Client: The target is an L,D-transpeptidase from Verrucomicrobiota: MVILTGAAACLALASCSTTSAPAPKGRELRVSVADQKMALYENGAPLRVYKVSTSKFGVGDSPASNCTPLGKMRVAKKIGNGLPPGMVFKSRRPTGEILRPNAAGRDPVVTRILWLDGTEPKTRNAYRRFIYIHGTPEERNIGQPASYGCIRMRSMDVIDLYNQVAEGIPVVVDKGKLPAEARRKPEYVYVAPPAPVSPLKHAPASASPAAKTSGETQLASAKTVPAATKPRRG

The starting nanobody, numbered sequentially along its chain, is: QVQLQESGGGLVQPGGSLRLSCAASGDVFSIFTMGWYRQSPGKQRELVATILNNGNTYHVYSVKGRFTISRENAKNAWYLQMNSLKPEDTGVYYCHAVDFRFRDSWGQGTQVTVSS

In silico complex, binder last:
């Protein structure tokens, strides 16, 4: 019997996703209830502007109010790194189900969770009220107050945001409009990469690359188009 | 459309290792997320691991530290390295892809059996 086998549980813990990249310095989030927009700032300048939806019940932090907290918070936890868009969460755990935007009948938390914690008295309940910035399948209503307290985003937008911010980043929710410089910046819009021109369908008919492990035939198809153009969002 | 084909399943003893491979063909440039699910007898299909086109990964808690998803973009392929296999890992493993329009595609499945 090897007492060191208890280390197997430690090894599982050691592989936890604590390896997130460090936060880019000088970034913060500013949410405007009036504009239903959120600006990502870096060193005092807007880097991104996103459409959002805040609570349809208004602002406040009272327990059970269903309001979006007004004031200073921070991103306390990030959940969903590596998951596909539309991944349904239940109790902050991925379920494995993909839900397409605007599917009828359900409005679960999808895609990413950025869990907010208050950093001043008037926001002190945010964390225990489970106030998130998160994806929603109800994308047709983004840009209008439509939530029950959380800040909701389109799935592709919240993926971009998630890749741009780290835990600890300040978040301020304000009733007024965004500052003028953020209001002049075009909204972030995910643009899918264009389909490549198909010279012969999809490269030579050696389309069974998984049957071979030859790395030098690594086809640029996955490296040159989607990955290279998409990281701008992340 | 994206077509997916798994390989690498088989019979292995507890504590052993297997490497699953998934090859994608067709409209592979639309793929945003690649992954693996599994279905054990009498249970629903469950998520195992995913990897984004930027390399970020997710592994469910029950396989963390034992399984590793990886990808080889040049081959439009992704892999699941499964170490320290347990009988409860027995099931049919499906590769899975999600495109930027949230459409998902599935392979046919490959059987993994962990038995002494």
């Amino acid at each position: 019997m090897v007492i060191l086998t208890g280390a197997a549980a430690c090894l599982a813990l050691a592989s936890c996703s604590t390896t997130s990249a460090p936060a880019p310095k000088g970034r913060e989030l500013r949410v405007s209830v009036a504009d239903q927009k959120m600006a990502l700032y870096e060193n005092g300048a807007p880097l991104r502007v996103y459409k959002v939806s805040t609570s349809k019940f208004g602002v406040g932090d009272s327990p059970a109010s269903n309001c979006t907290p007004l004031g200073k918070m921070r991103v306390a936890k990030k959940i969903g790194n590596g998951l596909p868009p539309g991944m349904v969460f239940k109790s902050r755990r991925p379920t494995g189900e993909i839900l397409r935007p605007n599917a009828a009948g359900r409005d679960p938390v999808v895609t990413r969770i950025l869990w907010l914690d208050g950093t001043e008295p008037k926001t002190r309940n945010a964390y225990r009220r489970f106030i998130y910035i998160h994806g929603t399948p109800e994308e047709r209503n983004i840009g209008q107050p439509a939530s029950y307290g959380c800040i909701r985003m389109r799935s592709m937008d919240v993926i971009d945001l998630y890749n741009q911010v780290a835990e600890g980043i300040p978040v301020v929710v304000d009733k007024g409009k965004l500052p003028a410089e953020a209001r002049r910046k075009p909204e972030y819009v995910y643009v899918a990469p264009p389909a490549p021109v198909s010279p012969l369908k999809h490269a030579p008919a050696s389309a069974s690359p998984a049957a071979k492990t030859s790395g030098e035939t690594q086809l640029a198809s996955a490296k040159t188009v989607p990955a290279a153009t998409k990281p701008r969002r992340g | 459309q994206v077509q997916l084909q798994e390989s690498g399943g088989g019979l292995v003893q507890p504590g052993g290792s297997l490497r699953l491979s998934c090859a994608a063909s067709g409209d592979v440039f639309s793929i945003f997320t690649m992954g693996w699910y599994r279905q054990s007898p009498g249970k629903q299909r469950e998520l195992v691991a995913t990897i984004l086109n930027n390399g970020n990964t997710y592994h469910v808690y029950s396989v963390k530290g034992r399984f590793t998803i990886s990808r080889e973009n040049a081959k439009n392929a992704w892999y699941l390295q499964m170490n320290s296999l347990k009988p409860e890992d027995t099931g049919v493993y499906y590769c899975h892809a999600v495109d930027f329009r949230f459409r998902d595609s599935w392979g046919q499945g490959t059987q993994v059996t962990v038995s002494s």

Consultant: Every structure and outcome here comes from computational prediction, and none is confirmed by experiment.

Client: What happens when the binder takes Phe32 to Gln, Asn54 to Phe and Phe100 to Leu together?

Consultant: Phe32 in CDR1 rests on target Pro85, Met156 and Ile159, Asn54 in CDR2 grazes target Asn163, and Phe100 in CDR3 lies against target Tyr190 and Ala192. Predicted affinity falls sharply. In a shifted pose, Gln32 only brushes target Pro85, Met156 and Tyr190, Phe54 finds no lasting partner, and Leu100 retains Ala192. Losing aromatic bulk against these largely nonpolar patches is a likely cause, though the swaps are not separated here.

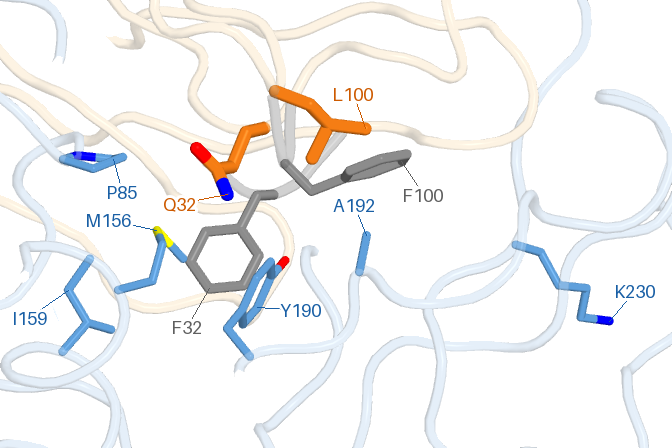
Phe32 to Gln and Phe100 to Leu, with old side chains gray, new ones orange, and target residues including Pro85, Met156, Ile159, Tyr190 and Ala192 blue. The close-ups each come from a single predicted structure, whose polar contacts are dashed; the discussion ignores those that don't recur across predictions.

Client: What about binder Arg103 to His?

Consultant: This CDR3 arginine lies alongside target Arg100. The variant is far inferior by the score. The binder adopts a different pose, and His103 has no stable contact. Arginines can stack their flat guanidinium groups despite their like charges, and histidine may lack the reach to substitute.

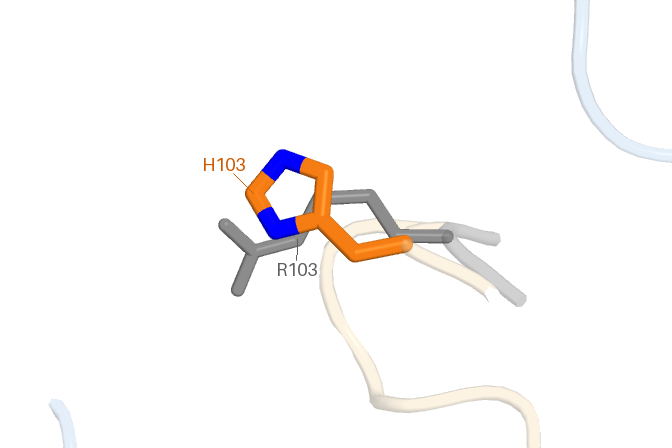
Arg103 to His, with the old binder laid onto the new pose and no target residue near enough to draw.

Client: How does binder Phe100 to Leu do alone?

Consultant: The ring spans target Tyr190 and Ala192, and predicted affinity decreases greatly without it. Leu100 keeps only Tyr190, the pose moves, and binder Leu47 in the framework loses target Met87 and Pro94. This swap is damaging by itself, perhaps because leucine is too small to bridge the patch.

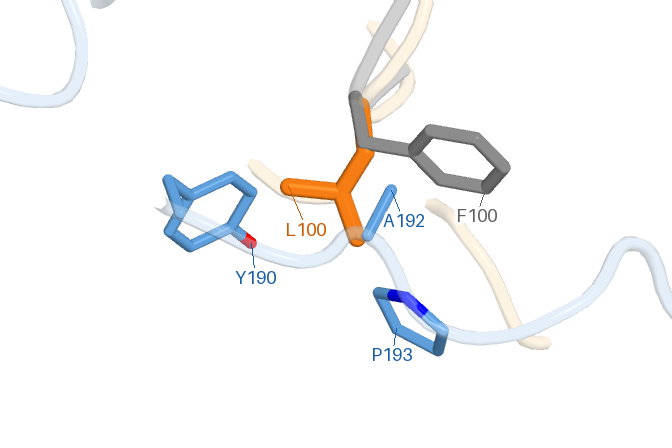
Phe100 to Leu near target Tyr190, Ala192 and Pro193, with the old binder laid onto the new pose.

Client: And binder Asn56 to Leu?

Consultant: Asn56 in CDR2 sits against target Asn81 and hydrogen bonds to it. The variant badly underperforms in silico. It cannot be placed reliably on the target, so its contacts are unknown. Leucine is of similar size, but its side chain cannot hydrogen bond, which suggests that the amide matters.

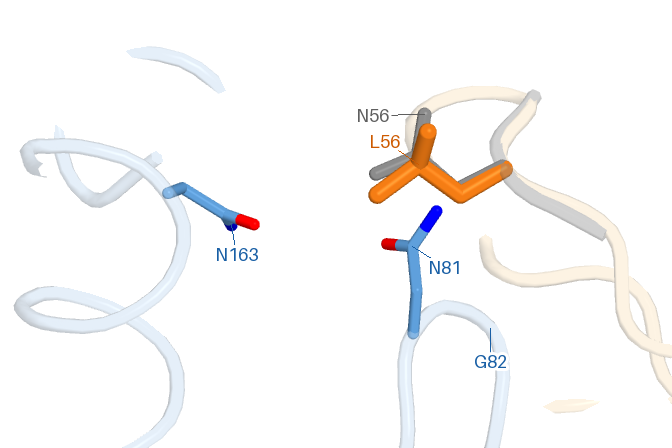
Asn56 to Leu near target Asn81, Gly82 and Asn163, with the variant laid onto the earlier pose.

Client: What does binder Phe29 to Ser do?

Consultant: Phe29 in CDR1 leans on target Pro196. Predicted affinity rises, and this variant becomes the parent sequence, the basis for further swaps. Ser29 only skims Pro196, the pose adjusts, and binder Leu47 leaves target Met87. These thinner contacts do not explain the gain.

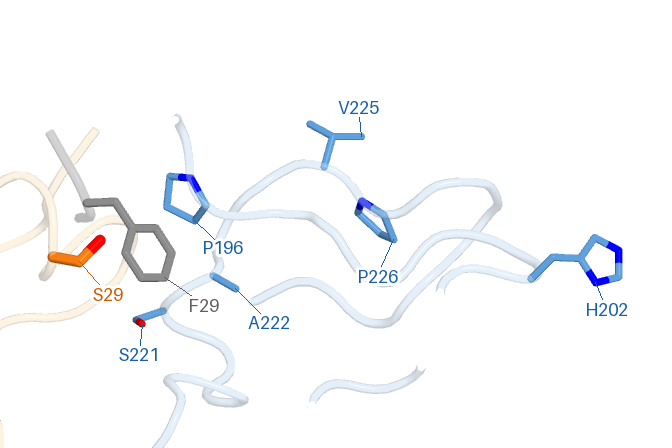
Phe29 to Ser, with target Pro196, His202, Ser221, Ala222, Val225 and Pro226.

Client: How about binder Arg101 to Ser?

Consultant: Arg101 in CDR3 has no consistent partner on the target. The variant is far inferior to the parent sequence by the score. Ser101 lightly touches target Arg100 in a shifted pose. Direct contacts do not account for the loss, although the arginine might help shape the loop.

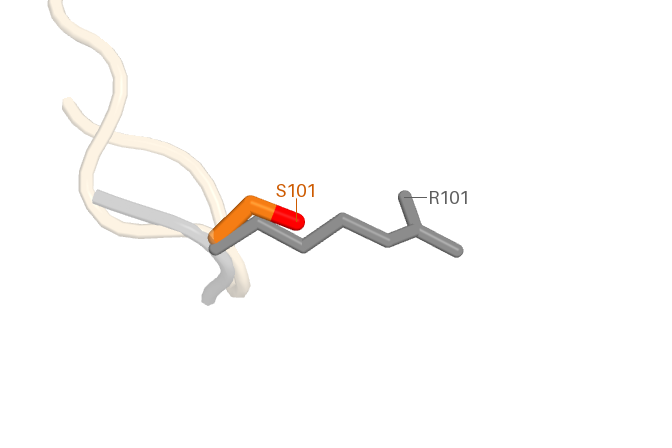
Arg101 to Ser, with the old binder laid onto the new pose and no target residue within drawing range.

Client: What comes of binder Arg103 to Glu?

Consultant: In the parent sequence, Arg103 still rests against target Arg100. Predicted affinity falls steeply, and no trustworthy pose emerges. A salt bridge looks possible on paper, but an opposite charge apparently cannot replace the arginine's length and flat tip.

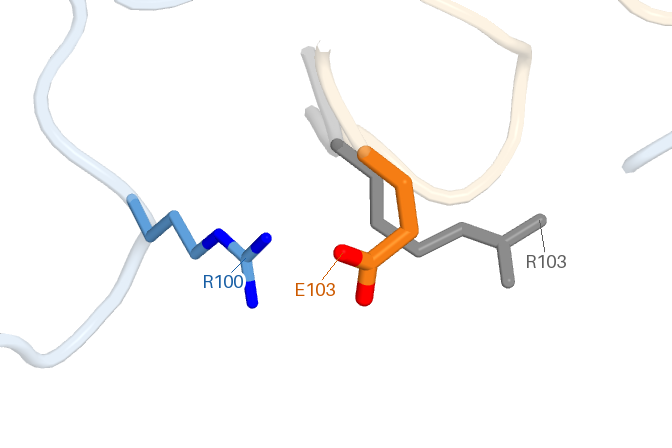
Arg103 to Glu beside target Arg100, with the variant laid onto the earlier pose.

Client: And binder Arg103 to Thr?

Consultant: The starting contact is again with target Arg100, and this variant also underperforms heavily in silico. Thr103 does hydrogen bond to Arg100, but the pose shifts. With histidine, glutamate and threonine all losing, the likely need is for arginine's shape, either at this contact or within CDR3.

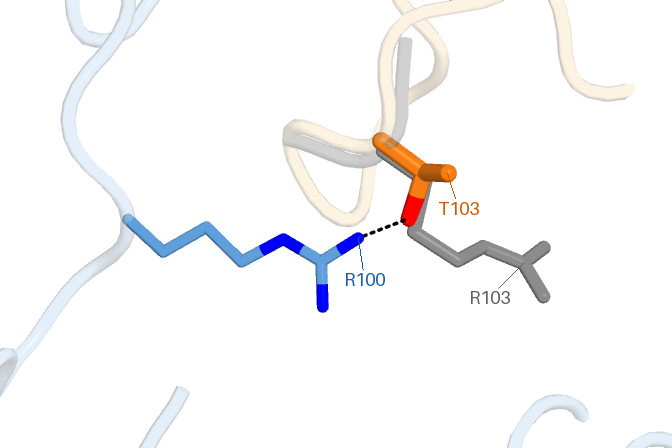
Arg103 to Thr beside target Arg100, with the old binder laid onto the new pose.

Client: What about binder Thr33 to Ser?

Consultant: Thr33 in CDR1 sits on target Pro84. The variant is superior by the score, so Ser33 joins Ser29 in the parent sequence. Serine keeps the Pro84 contact as the pose moves, while binder Asn56 stops nestling against target Asn81. Dropping a methyl group may ease the fit beside the proline, but the contacts show no clear cause.

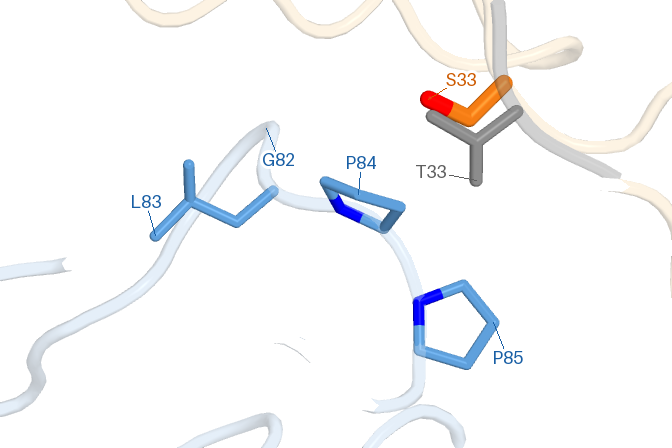
Thr33 to Ser, with target Gly82, Leu83, Pro84 and Pro85.

Client: How do Ile51 to Val, Leu52 to Ile and Asn54 to Gly fare together in the binder's CDR2?

Consultant: Ile51 grazes target Gly82, Leu52 presses against it, and Asn54 just reaches target Asn163. Predicted affinity is essentially unchanged, and the parent sequence stays. Val51 and Ile52 meet Gly82 much as before, and Gly54 has no regular contact. As the pose shifts, binder Asn56 settles back against target Asn81 and binder Leu47 loses target Pro94. These positions seem to tolerate the swaps, unless their effects cancel.

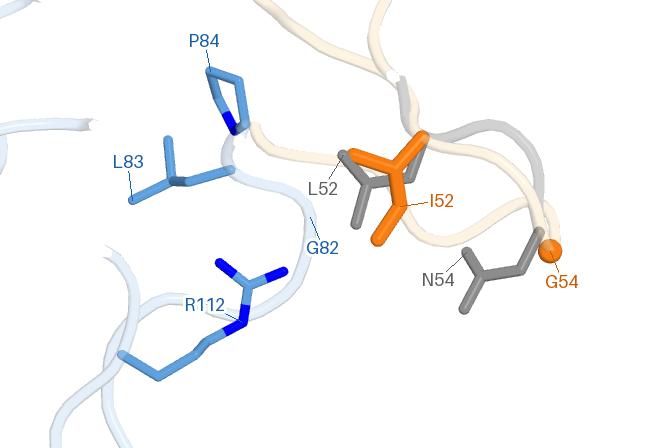
Leu52 to Ile and Asn54 to Gly near target Gly82, Leu83, Pro84 and Arg112, with the old binder laid onto the new pose.

Client: What if the binder takes Thr50 to Asn, Leu52 to Ile and Asp104 to Gln?

Consultant: Thr50 in CDR2 hydrogen bonds to the backbone of target Gly82 and touches Pro84. Leu52 covers that same glycine, and Asp104 in CDR3 brushes target Ile98 and Arg100. Predicted affinity increases, and all three swaps enter the parent sequence. Asn50 and Ile52 preserve the earlier contacts, while Gln104 now lies firmly against Ile98. Binder Asn56 regains its close fit with target Asn81, and binder Leu47 leaves target Pro94. A longer, neutral side chain plausibly suits nonpolar Ile98 better than aspartate does, but no single swap can take the credit.

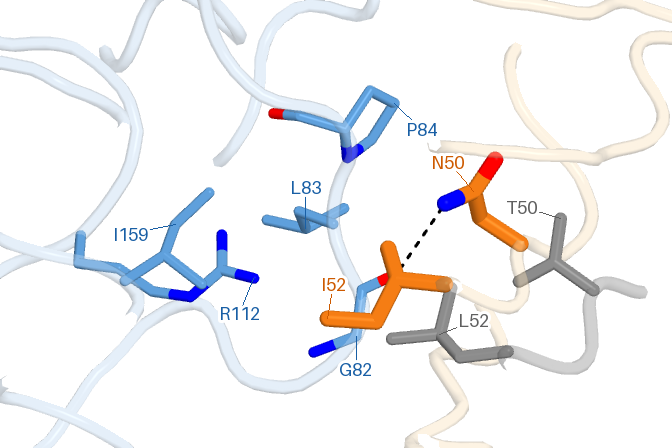
Thr50 to Asn and Leu52 to Ile, with target Gly82, Leu83, Pro84, Arg112 and Ile159.

Client: What about binder Phe32 to Leu, Tyr58 to Arg and Phe102 to Trp?

Consultant: Phe32 now contacts target Pro85, Met156, Ile159 and Tyr190. Tyr58 in CDR2 covers target Gly82, Leu83 and Pro94, and Phe102 in CDR3 fits among target Pro85, Gly86, Arg100, Pro101 and Ser155. By the score, the variant is greatly inferior. Leu32 loses Ile159, Arg58 loses Pro94, and Trp102 gives up Pro85 while reaching target Leu99, Pro137 and Glu139. The pose shifts, and binder Tyr37 in the framework loses both its hydrogen bond and its packing with target Gly96. The original rings probably fit this proline-rich surface better, though the blame cannot be divided.

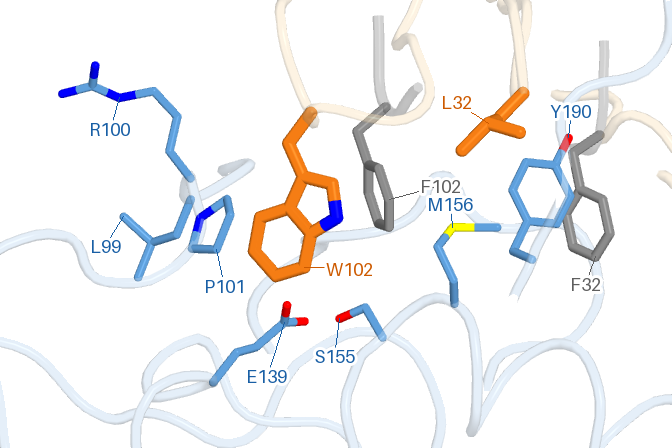
Phe102 to Trp and Phe32 to Leu, with target Leu99, Arg100, Pro101, Glu139, Ser155, Met156 and Tyr190.

Client: And binder Ile51 to Arg?

Consultant: Ile51 makes only glancing contact with target Gly82. The variant is about level by the score and is not kept. Arg51 touches Gly82 just as lightly despite some movement of the pose, so this side chain probably contributes little to the interface.

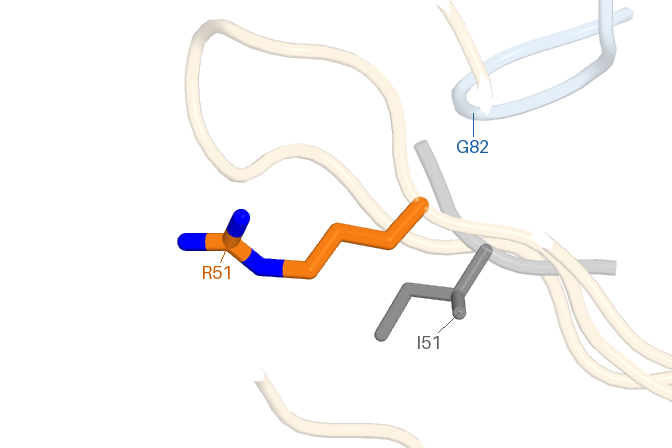
Ile51 to Arg beside target Gly82.

Client: What does binder His96 to Arg do?

Consultant: His96, at the base of CDR3, skims target Ile98. Predicted affinity holds roughly steady, leaving the parent sequence as it is. Arg96 rests on Ile98 and hydrogen bonds to the backbone of target Gly96. In the adjusted pose, binder Leu47 recovers target Pro94, but binder Tyr37 loses its own bond to Gly96. One hydrogen bond may simply be traded for another.

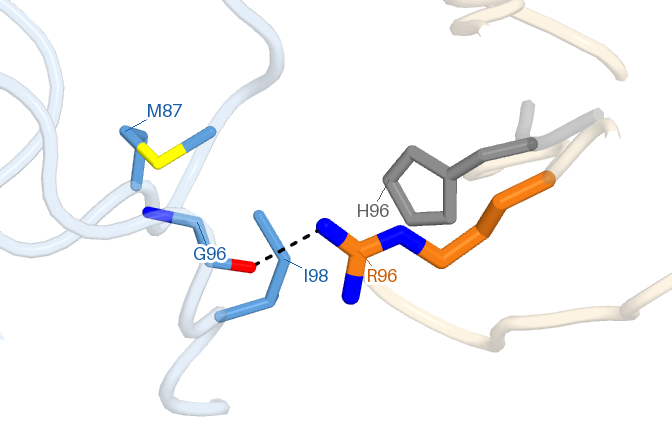
His96 to Arg, with target Met87, Gly96 and Ile98.

Client: How about binder Asp27 to Ser, Ser33 to Tyr and Phe102 to Leu?

Consultant: Asp27 in CDR1 has no lasting target contact, Ser33 sits on target Pro84, and Phe102 occupies its niche among target Pro85, Gly86, Arg100, Pro101 and Ser155. The variant underperforms in silico by a wide margin. The binder docks differently, with Ser27 still unengaged and Tyr33 on target Leu83, Pro84 and Met87. Leu102 moves against target Asn81 and bonds to it through its own backbone. Crowding at position 33, loss of the ring at 102, or both could drive the rearrangement.

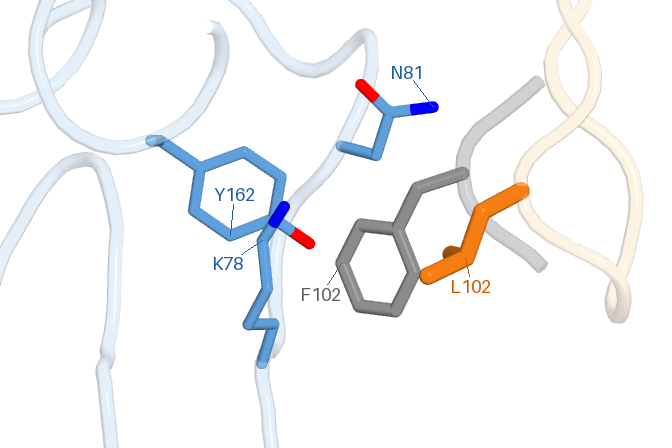
Phe102 to Leu near target Lys78, Asn81 and Tyr162, with the old binder laid onto the new pose.

Client: Which design is best overall?

Consultant: The one carrying Phe29 to Ser, Thr33 to Ser, Thr50 to Asn, Leu52 to Ile and Asp104 to Gln far outperforms the start in silico, with a confidently predicted interface. Its sequence is: QVQLQESGGGLVQPGGSLRLSCAASGDVSSIFSMGWYRQSPGKQRELVANIINNGNTYHVYSVKGRFTISRENAKNAWYLQMNSLKPEDTGVYYCHAVDFRFRQSWGQGTQVTVSS

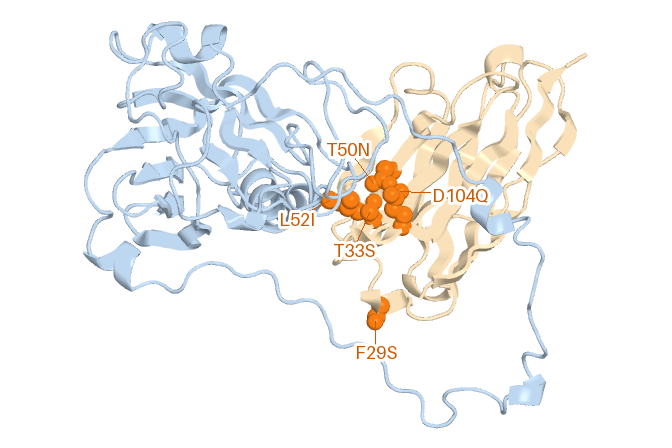
The final complex, with the target pale blue, the binder pale orange and side chains that differ from the start as orange spheres.

Client: What does this target want from a binder?

Consultant: The predictions favor aromatic rings on a surface made mostly of proline-rich loops. Binder Phe100 on target Tyr190 and Ala192 has the clearest support. Phe32 on target Pro85 and helical Met156 and Ile159, Tyr58 on target Leu83 and Pro94, and Phe102 among target Pro85, Arg100 and Pro101 also look important, though their evidence comes from combined swaps.

Around the rings, the favored design has polar side chains that hydrogen bond: binder Asn56 to target Asn81 and Asn163, Asn50 to the backbone of target Gly82, and Tyr37 to that of target Gly96. The predictions also prefer small serines at binder positions 29 and 33, and favor Asn50, Ile52 and Gln104 as a set, with the neutral glutamine against target Ile98.

They argue against shrinking binder Phe100, making Asn56 nonpolar, or casually replacing Arg101 or Arg103, even though neither arginine is among the final design's main contacts. An added hydrogen bond or an opposite charge does not by itself raise predicted affinity here, so each swap is best judged by how the whole interface fits afterward.